Q: What is the target, and where does the binder sit?

A: It is a copper-binding protein of the plastocyanin/azurin family, from Pseudomonadota. The binder, a nanobody, is modelled against a site made mostly of loops. Every structure and outcome here is computed, with no affinity measurements behind it.

Q: Here are the sequences, each numbered sequentially rather than by an antibody scheme.

Target: MLNKSITIFIAFLLSLSASANEMANVSIKKFEFIPKEITVKKGTKIRWTNNEKRQYHNVWFEEQGVPEPDYFFPEEYFEMEFNEVGTFPYRCGPHPKMTGVVIVTD

Starting nanobody: QVQLQESGGGLVQPGGSLRLSCAASGSTSSIDTVGWYRQDPGKGRELVALIKRDGKAQYAGSVKGRFTISRDNAKNTVYLEMSSLKPEDTAVYYCNARPKNFSPDTEDFWGQGTQVTVSS

Structure prediction before any mutation:
């Protein structure tokens, strides 16, 4: 069992009709988030998969004021569910030029 | 610039323990993160554990609970305590050191490797 899943849920108040869970994927390779910009509907879960051979990374929504998260290693992934409309820039903590954006729409 | 010297490898029986050391010399103030990697013949190097300058450590799932990484910044030395060793832990173990703002164009540093063999 070499693959380790790290799942972080944004605080979510249940107040509504459950939407169908969508999964979207971002690949991490060559110090890049691929795609760099991803647009998803509210309620979508995004999985970032580390497809590097030796490099550790994280996904840090620093502008949201959250602490830098733990790294995930090659063949591991990080998941987050997006339940608020908006534009959420992020970066890798150890690699400041490694940036991406999640755009959430209705 | 930075030289890394690994030591502590050897032959042990399953269930045994070893302590690896990675001593750094040269421009060591630039080092932020030290990792241990291991390599089977014909395969790429696999990240096993890392430790940041502030002492925070992370582990691959295959070794979590059995291996402990630590660092002594005053001695510029990082340790990997390996316990409950299994035959699948057999590999050449390499120490890697990286500066804080590592990129593909930034030089990281590797030791020469130390062999760990777990066999009855």
């Amino acid at each position: 069992m070499l693959n380790k899943s790290i799942t972080i849920f944004i605080a979510f108040l249940l107040s509504l009709s459950a939407s169908a869970n969508e999964m979207a994927n971002v690949s991490i390779k060559k110090f890049e988030f691929i795609p760099k910009e991803i647009t998803v509907k509210k309620g979508t879960k995004i999985r970032w998969t580390n497809n590097e051979k030796r490099q550790y990374h994280n996904v840090w929504f620093e502008e949201q004021g959250v602490p830098e998260p733990d790294y995930f290693f090659p063949e591991e992934y990080f998941e987050m569910e997006f339940n608020e409309v908006g534009t959420f820039p992020y970066r890798c903590g150890p690699h400041p030029k490694m940036t991406g954006v999640v755009i959430v729409t209705d | 610039q930075v030289q890394l010297q690994e030591s502590g490898g050897g032959l042990v029986q399953p269930g045994g323990s070893l302590r690896l050391s990675c001593a750094a010399s040269g421009s060591t103030s630039s080092i932020d993160t030290v990792g241990w990697y291991r390599q089977d013949p014909g395969k790429g190097r696999e990240l096993v554990a890392l430790i940041k300058r502030d002492g925070k450590a992370q582990y691959a799932g295959s070794v979590k609970g059995r291996f402990t990484i630590s660092r002594d910044n005053a001695k510029n030395t990082v340790y990997l305590e390996m316990s409950s060793l299994k035959p699948e832990d057999t590999a050449v173990y390499y120490c890697n050191a990286r500066p804080k703002n590592f990129s593909p164009d930034t030089e990281d540093f590797w030791g020469q490797g130390t062999q760990v063999t777990v066999s009855s």

Each edit is made to the nanobody and judged against the incumbent, the best design so far. Evaluate P104→F: better binder, worse binder, or equivalent?

A: Worse, by prediction. In CDR3, P104 rests against target F31, and the variant has no reliable placement. Proline's rigid ring may help shape this loop.

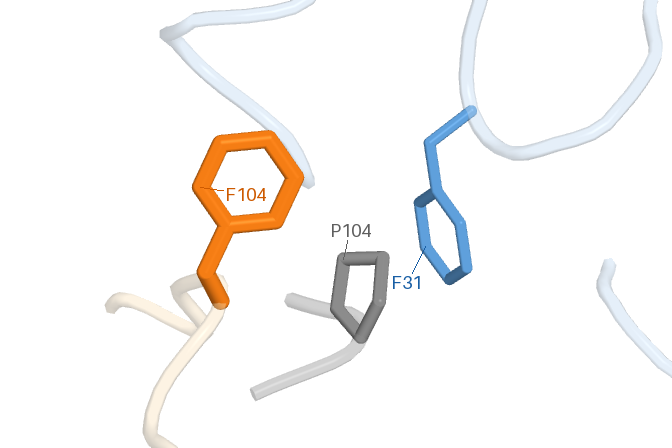
P104→F overlaid on the earlier pose near target F31, with the old side chain gray, the new one orange and target residues blue. In every panel, a dashed line is a polar contact in that particular model; some don't hold up in repeat predictions, and the text doesn't count them.

Q: I only have budget for variants that improve binding. Does Q58→K + F102→L qualify?

A: It doesn't; predicted binding goes down. Q58, in CDR2, lies against target D70, Y71 and F73 and hydrogen-bonds to Y71's backbone, while F102, in CDR3, touches target F31. The variant's pose is uncertain, and neither edit can be blamed individually.

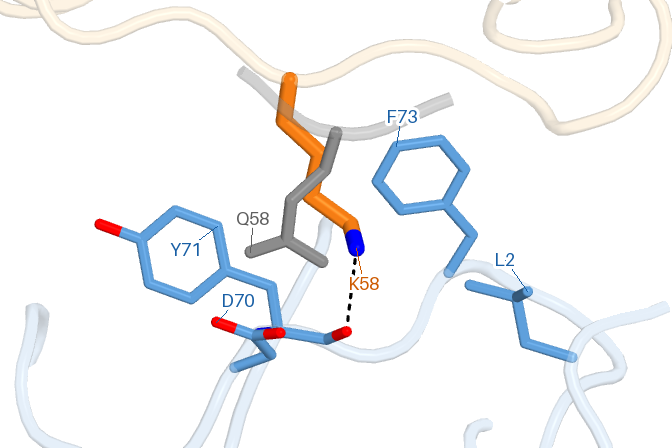
Q58→K with target L2, D70, Y71 and F73.

Q: Briefly: T33→R + L50→G and binding?

A: They are predicted to impair it, leaving no dependable pose. T33, in CDR1, only grazes target Y56, but L50, in CDR2, nestles against target Y56, Y71 and F73. Glycine may leave a hollow among those rings, though the arginine could also contribute.

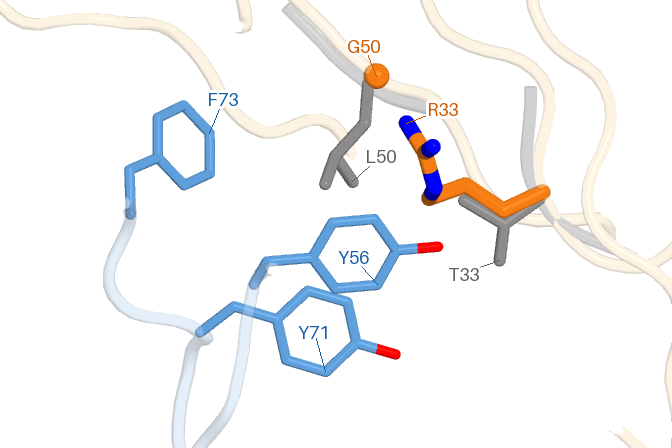
T33→R + L50→G overlaid on the earlier pose, with target Y56, Y71 and F73.

Q: Would the binder bind better or worse after L50→Y?

A: Worse, the prediction suggests, and its position becomes unclear. Tyrosine could in principle stack with the target's rings, but may be too bulky for the space leucine fills.

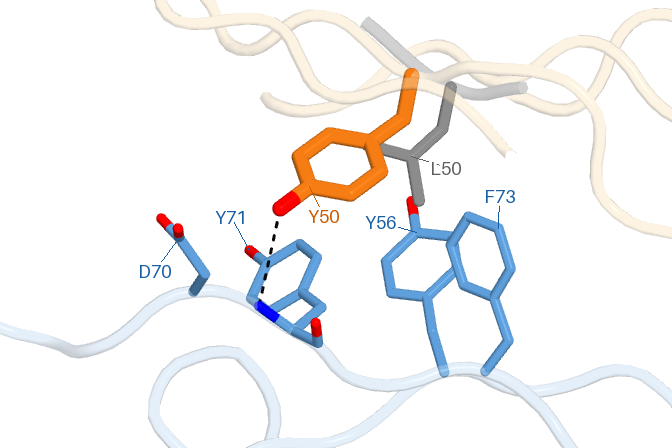
L50→Y with target Y56, D70, Y71 and F73.

Q: Would you keep the L50→M variant or drop it?

A: Drop it; predicted binding suffers, again without a trustworthy pose. Methionine is hydrophobic and similar in size, so leucine's branched shape probably matters too.

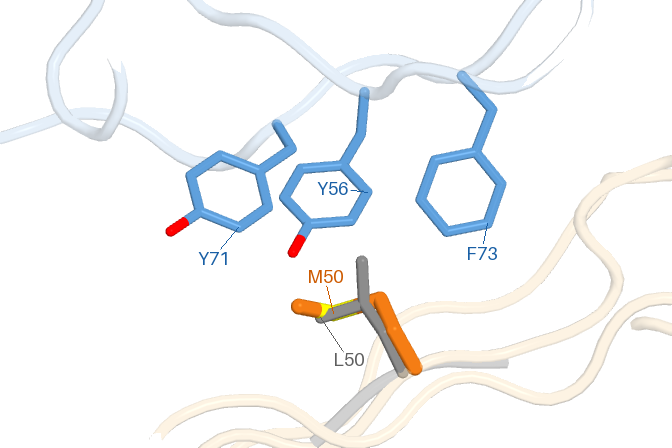
L50→M with target Y56, Y71 and F73.

Q: Evaluate F102→G: better, worse, or equivalent?

A: A worse binder, as modelled, with no settled placement. Glycine removes the ring that meets target F31 and may also loosen CDR3.

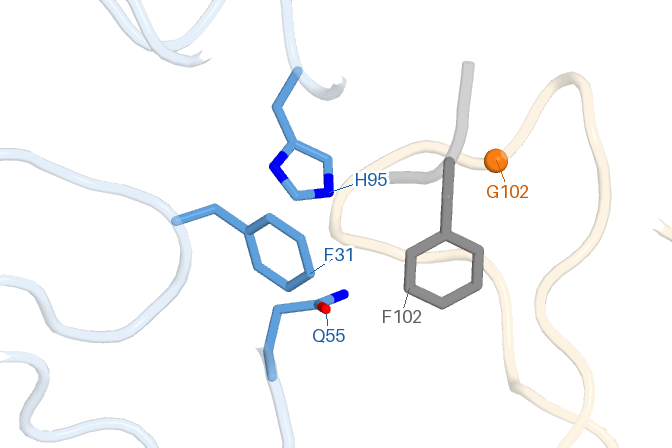
F102→G with target F31, Q55 and H95.

Q: Does S103→D qualify for my budget?

A: It qualifies; predicted binding rises sharply. The CDR3 serine has no consistent partner, whereas aspartate lies against target K97 and forms a salt bridge with it. That pairing plausibly anchors the loop, outweighing a lost hydrogen bond from framework Y37 to the backbone of target R54. This design becomes the incumbent.

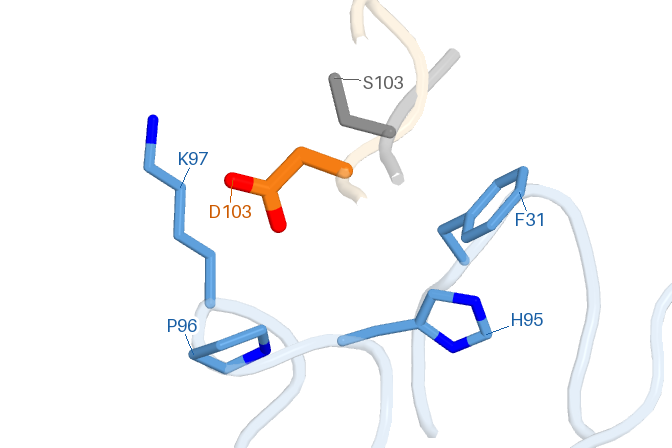
S103→D with target F31, H95, P96 and K97.

Q: Briefly: Q58→V and binding?

A: It is expected to impair it badly. Valine keeps the contact with target F73 but loses D70, Y71 and the backbone hydrogen bond. Glutamine's reach and amide both seem useful.

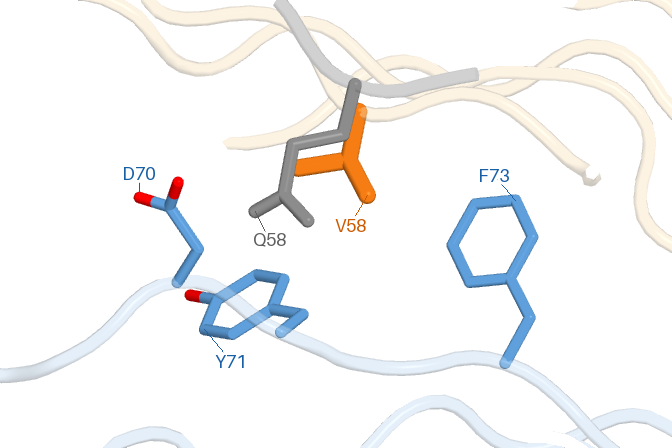
Q58→V with target D70, Y71 and F73.

Q: Would it bind better or worse after Q58→R + F102→A?

A: Much worse, by prediction, and the complex becomes uncertain. In the incumbent, F102 leans on target H95 and shares a backbone-to-backbone hydrogen bond with target P94. Alanine removes its ring while arginine replaces Q58's amide, so either edit could be responsible.

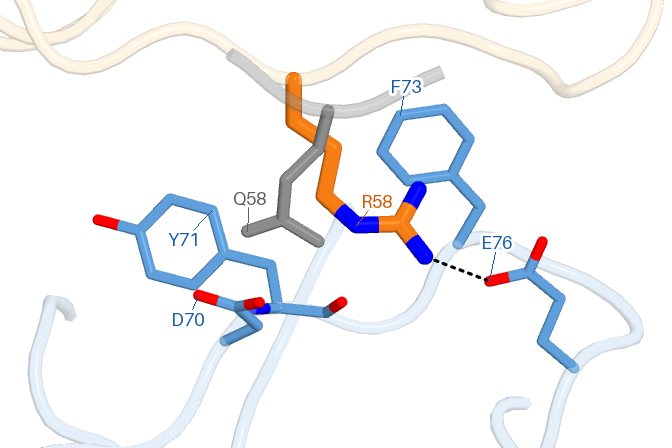
Q58→R with target D70, Y71, F73 and E76.

Q: Keep L50→K or drop it?

A: Drop it; predicted binding suffers heavily, and no convincing pose emerges. Lysine lacks leucine's branching and brings a charge into the target's aromatic cluster, where burial is probably costly.

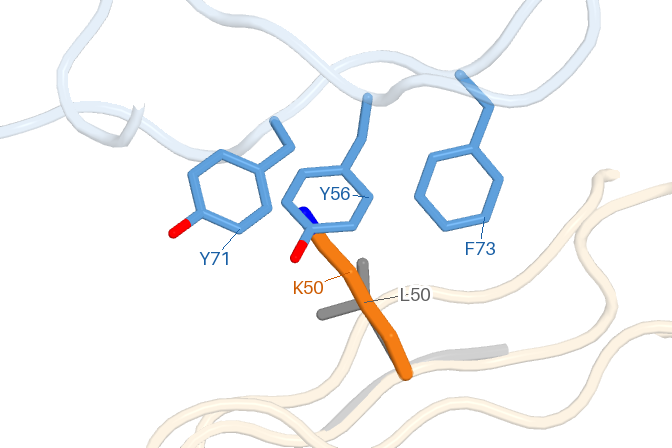
L50→K overlaid on the earlier pose, with target Y56, Y71 and F73.

Q: Evaluate D103→T: better, worse, or equivalent?

A: Far worse, as computed, with the placement in doubt. Threonine, like the original serine, cannot form a salt bridge with target K97, which suggests that the negative charge is what counts.

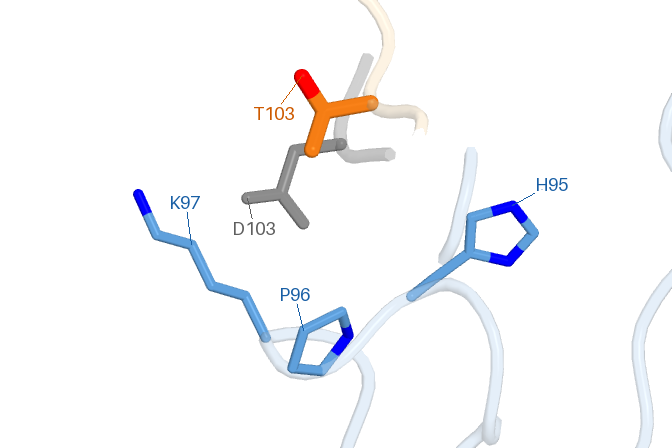
D103→T with target H95, P96 and K97.

Q: Does F102→Y make the budget?

A: It doesn't; predicted binding is about flat. Tyrosine retains the contacts with target H95 and P94, touches F31, and adds hydrogen bonds to Q55 and H95. An aromatic ring seems sufficient; the contacts don't explain why the extra bonds bring no gain.

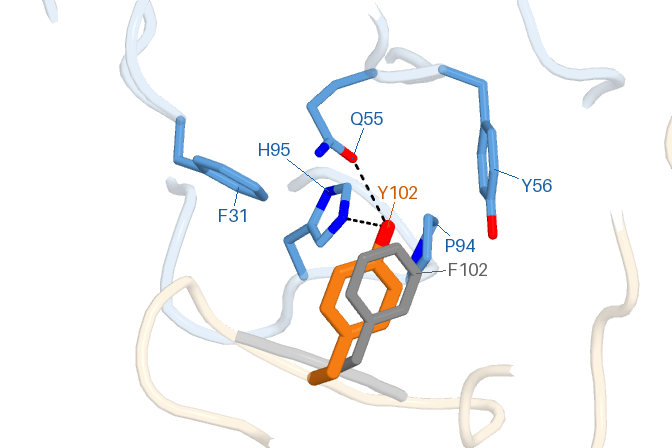
F102→Y with target F31, Q55, Y56, P94 and H95.

Q: Briefly: R98→E and binding?

A: It is predicted to improve it. In CDR3, arginine hydrogen-bonds to target Q55; glutamate bonds to Q55, Y56 and H95 and also presses against Y56. A shorter hydrogen-bond acceptor apparently suits this polar group better.

Elsewhere, binder T33 now meets target Y56, and framework W110 meets target R54. Binder K56 loses its salt bridge to target D70, and binder F102 its backbone bond to target P94. The new incumbent carries D103 and E98.

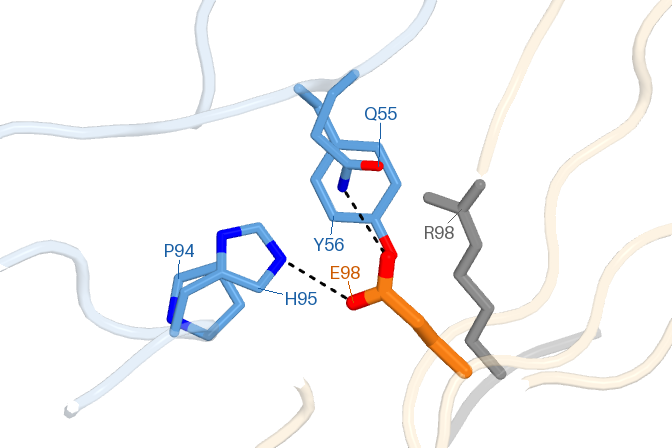
R98→E with target Q55, Y56, P94 and H95.

Q: Would it bind better or worse after N101→D?

A: Neither; predicted binding is similar. Both CDR3 residues rest on target P96, which offers no complementary charge. The bonds from binder K56 and F102 return without a clear benefit, so N101 stays.

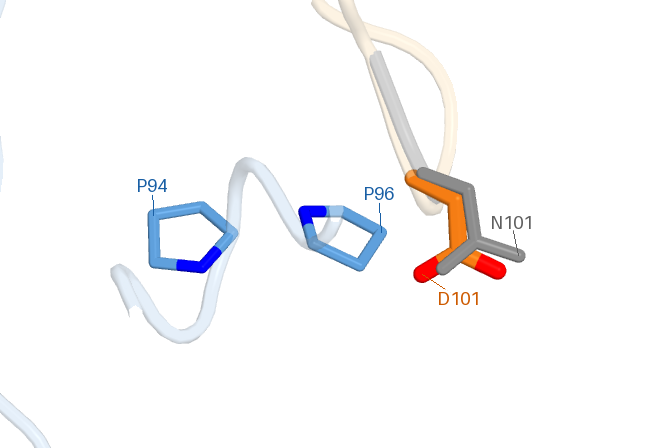
N101→D with target P94 and P96.

Q: Would you keep T33→P + N96→W or drop it?

A: Keep it; predicted binding improves. Proline preserves threonine's contact with target Y56. At binder position 96, in CDR3, asparagine has no lasting contact, while tryptophan reaches that same tyrosine. The bonds from binder Y37, K56 and F102 to target R54, D70 and P94, respectively, all return. Fuller burial of target Y56 may help, but neither edit is tested alone. Both join the incumbent.

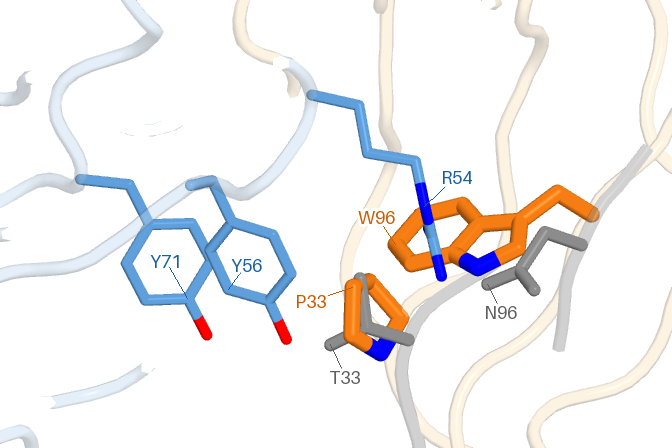
T33→P + N96→W with target R54, Y56 and Y71.

Q: Evaluate K56→H: better, worse, or equivalent?

A: About equivalent, by prediction. This CDR2 position trades a salt bridge with target D70 for a hydrogen bond to it. Either seems adequate, and lysine stays.

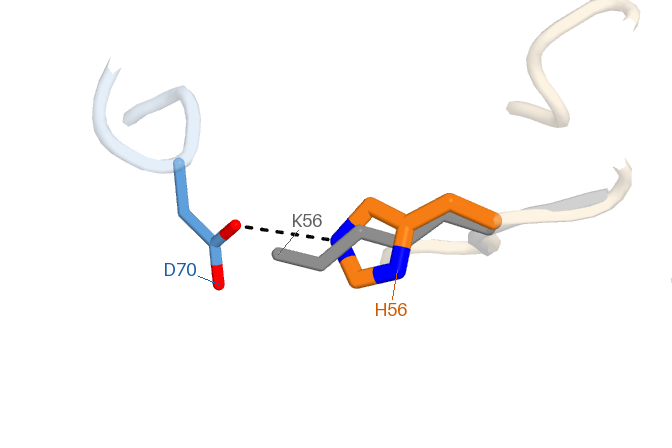
K56→H with target D70.

Q: Which design is best overall?

A: The one carrying T33→P + N96→W + R98→E + S103→D. It is predicted to bind far better than the start, with a confidently modelled interface.

Final nanobody: QVQLQESGGGLVQPGGSLRLSCAASGSTSSIDPVGWYRQDPGKGRELVALIKRDGKAQYAGSVKGRFTISRDNAKNTVYLEMSSLKPEDTAVYYCWAEPKNFDPDTEDFWGQGTQVTVSS

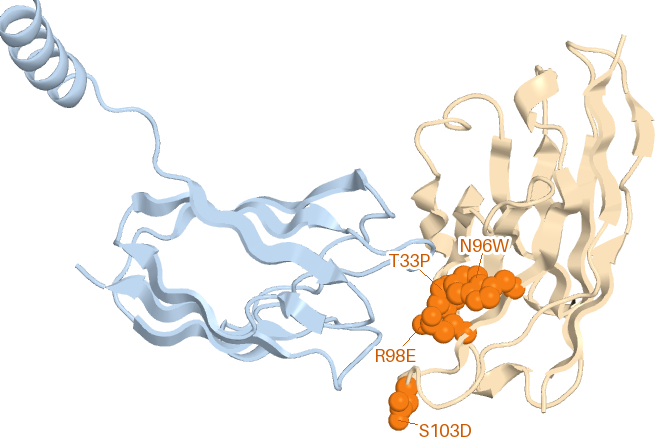
The whole final complex, with the target pale blue, the binder pale orange and side chains that differ from the start as orange spheres.

Q: What does this target want from a binder?

A: The predictions favor close packing around target Y56, Y71 and F73. Binder L50 meets all three, and Q58 adds a backbone hydrogen bond. Framework L47 and A60 and CDR2's K52 also line this cluster, though none is varied. P33 and W96, favored as a pair, add cover over target Y56.

In CDR3, they favor aspartate at 103 for target K97, glutamate at 98 for target Q55, Y56 and H95, and phenylalanine or tyrosine at 102 with proline at 104 near target F31. Binder Y37, D108 and W110 surround target R54, but their importance is untested. Binder position 56 tolerates histidine, and 101 aspartate.

The predictions argue against replacing binder L50, even with methionine, shortening Q58, stripping the ring from 102, putting phenylalanine at 104, or neutralizing 103. Extra hydrogen bonds alone do not guarantee a predicted gain.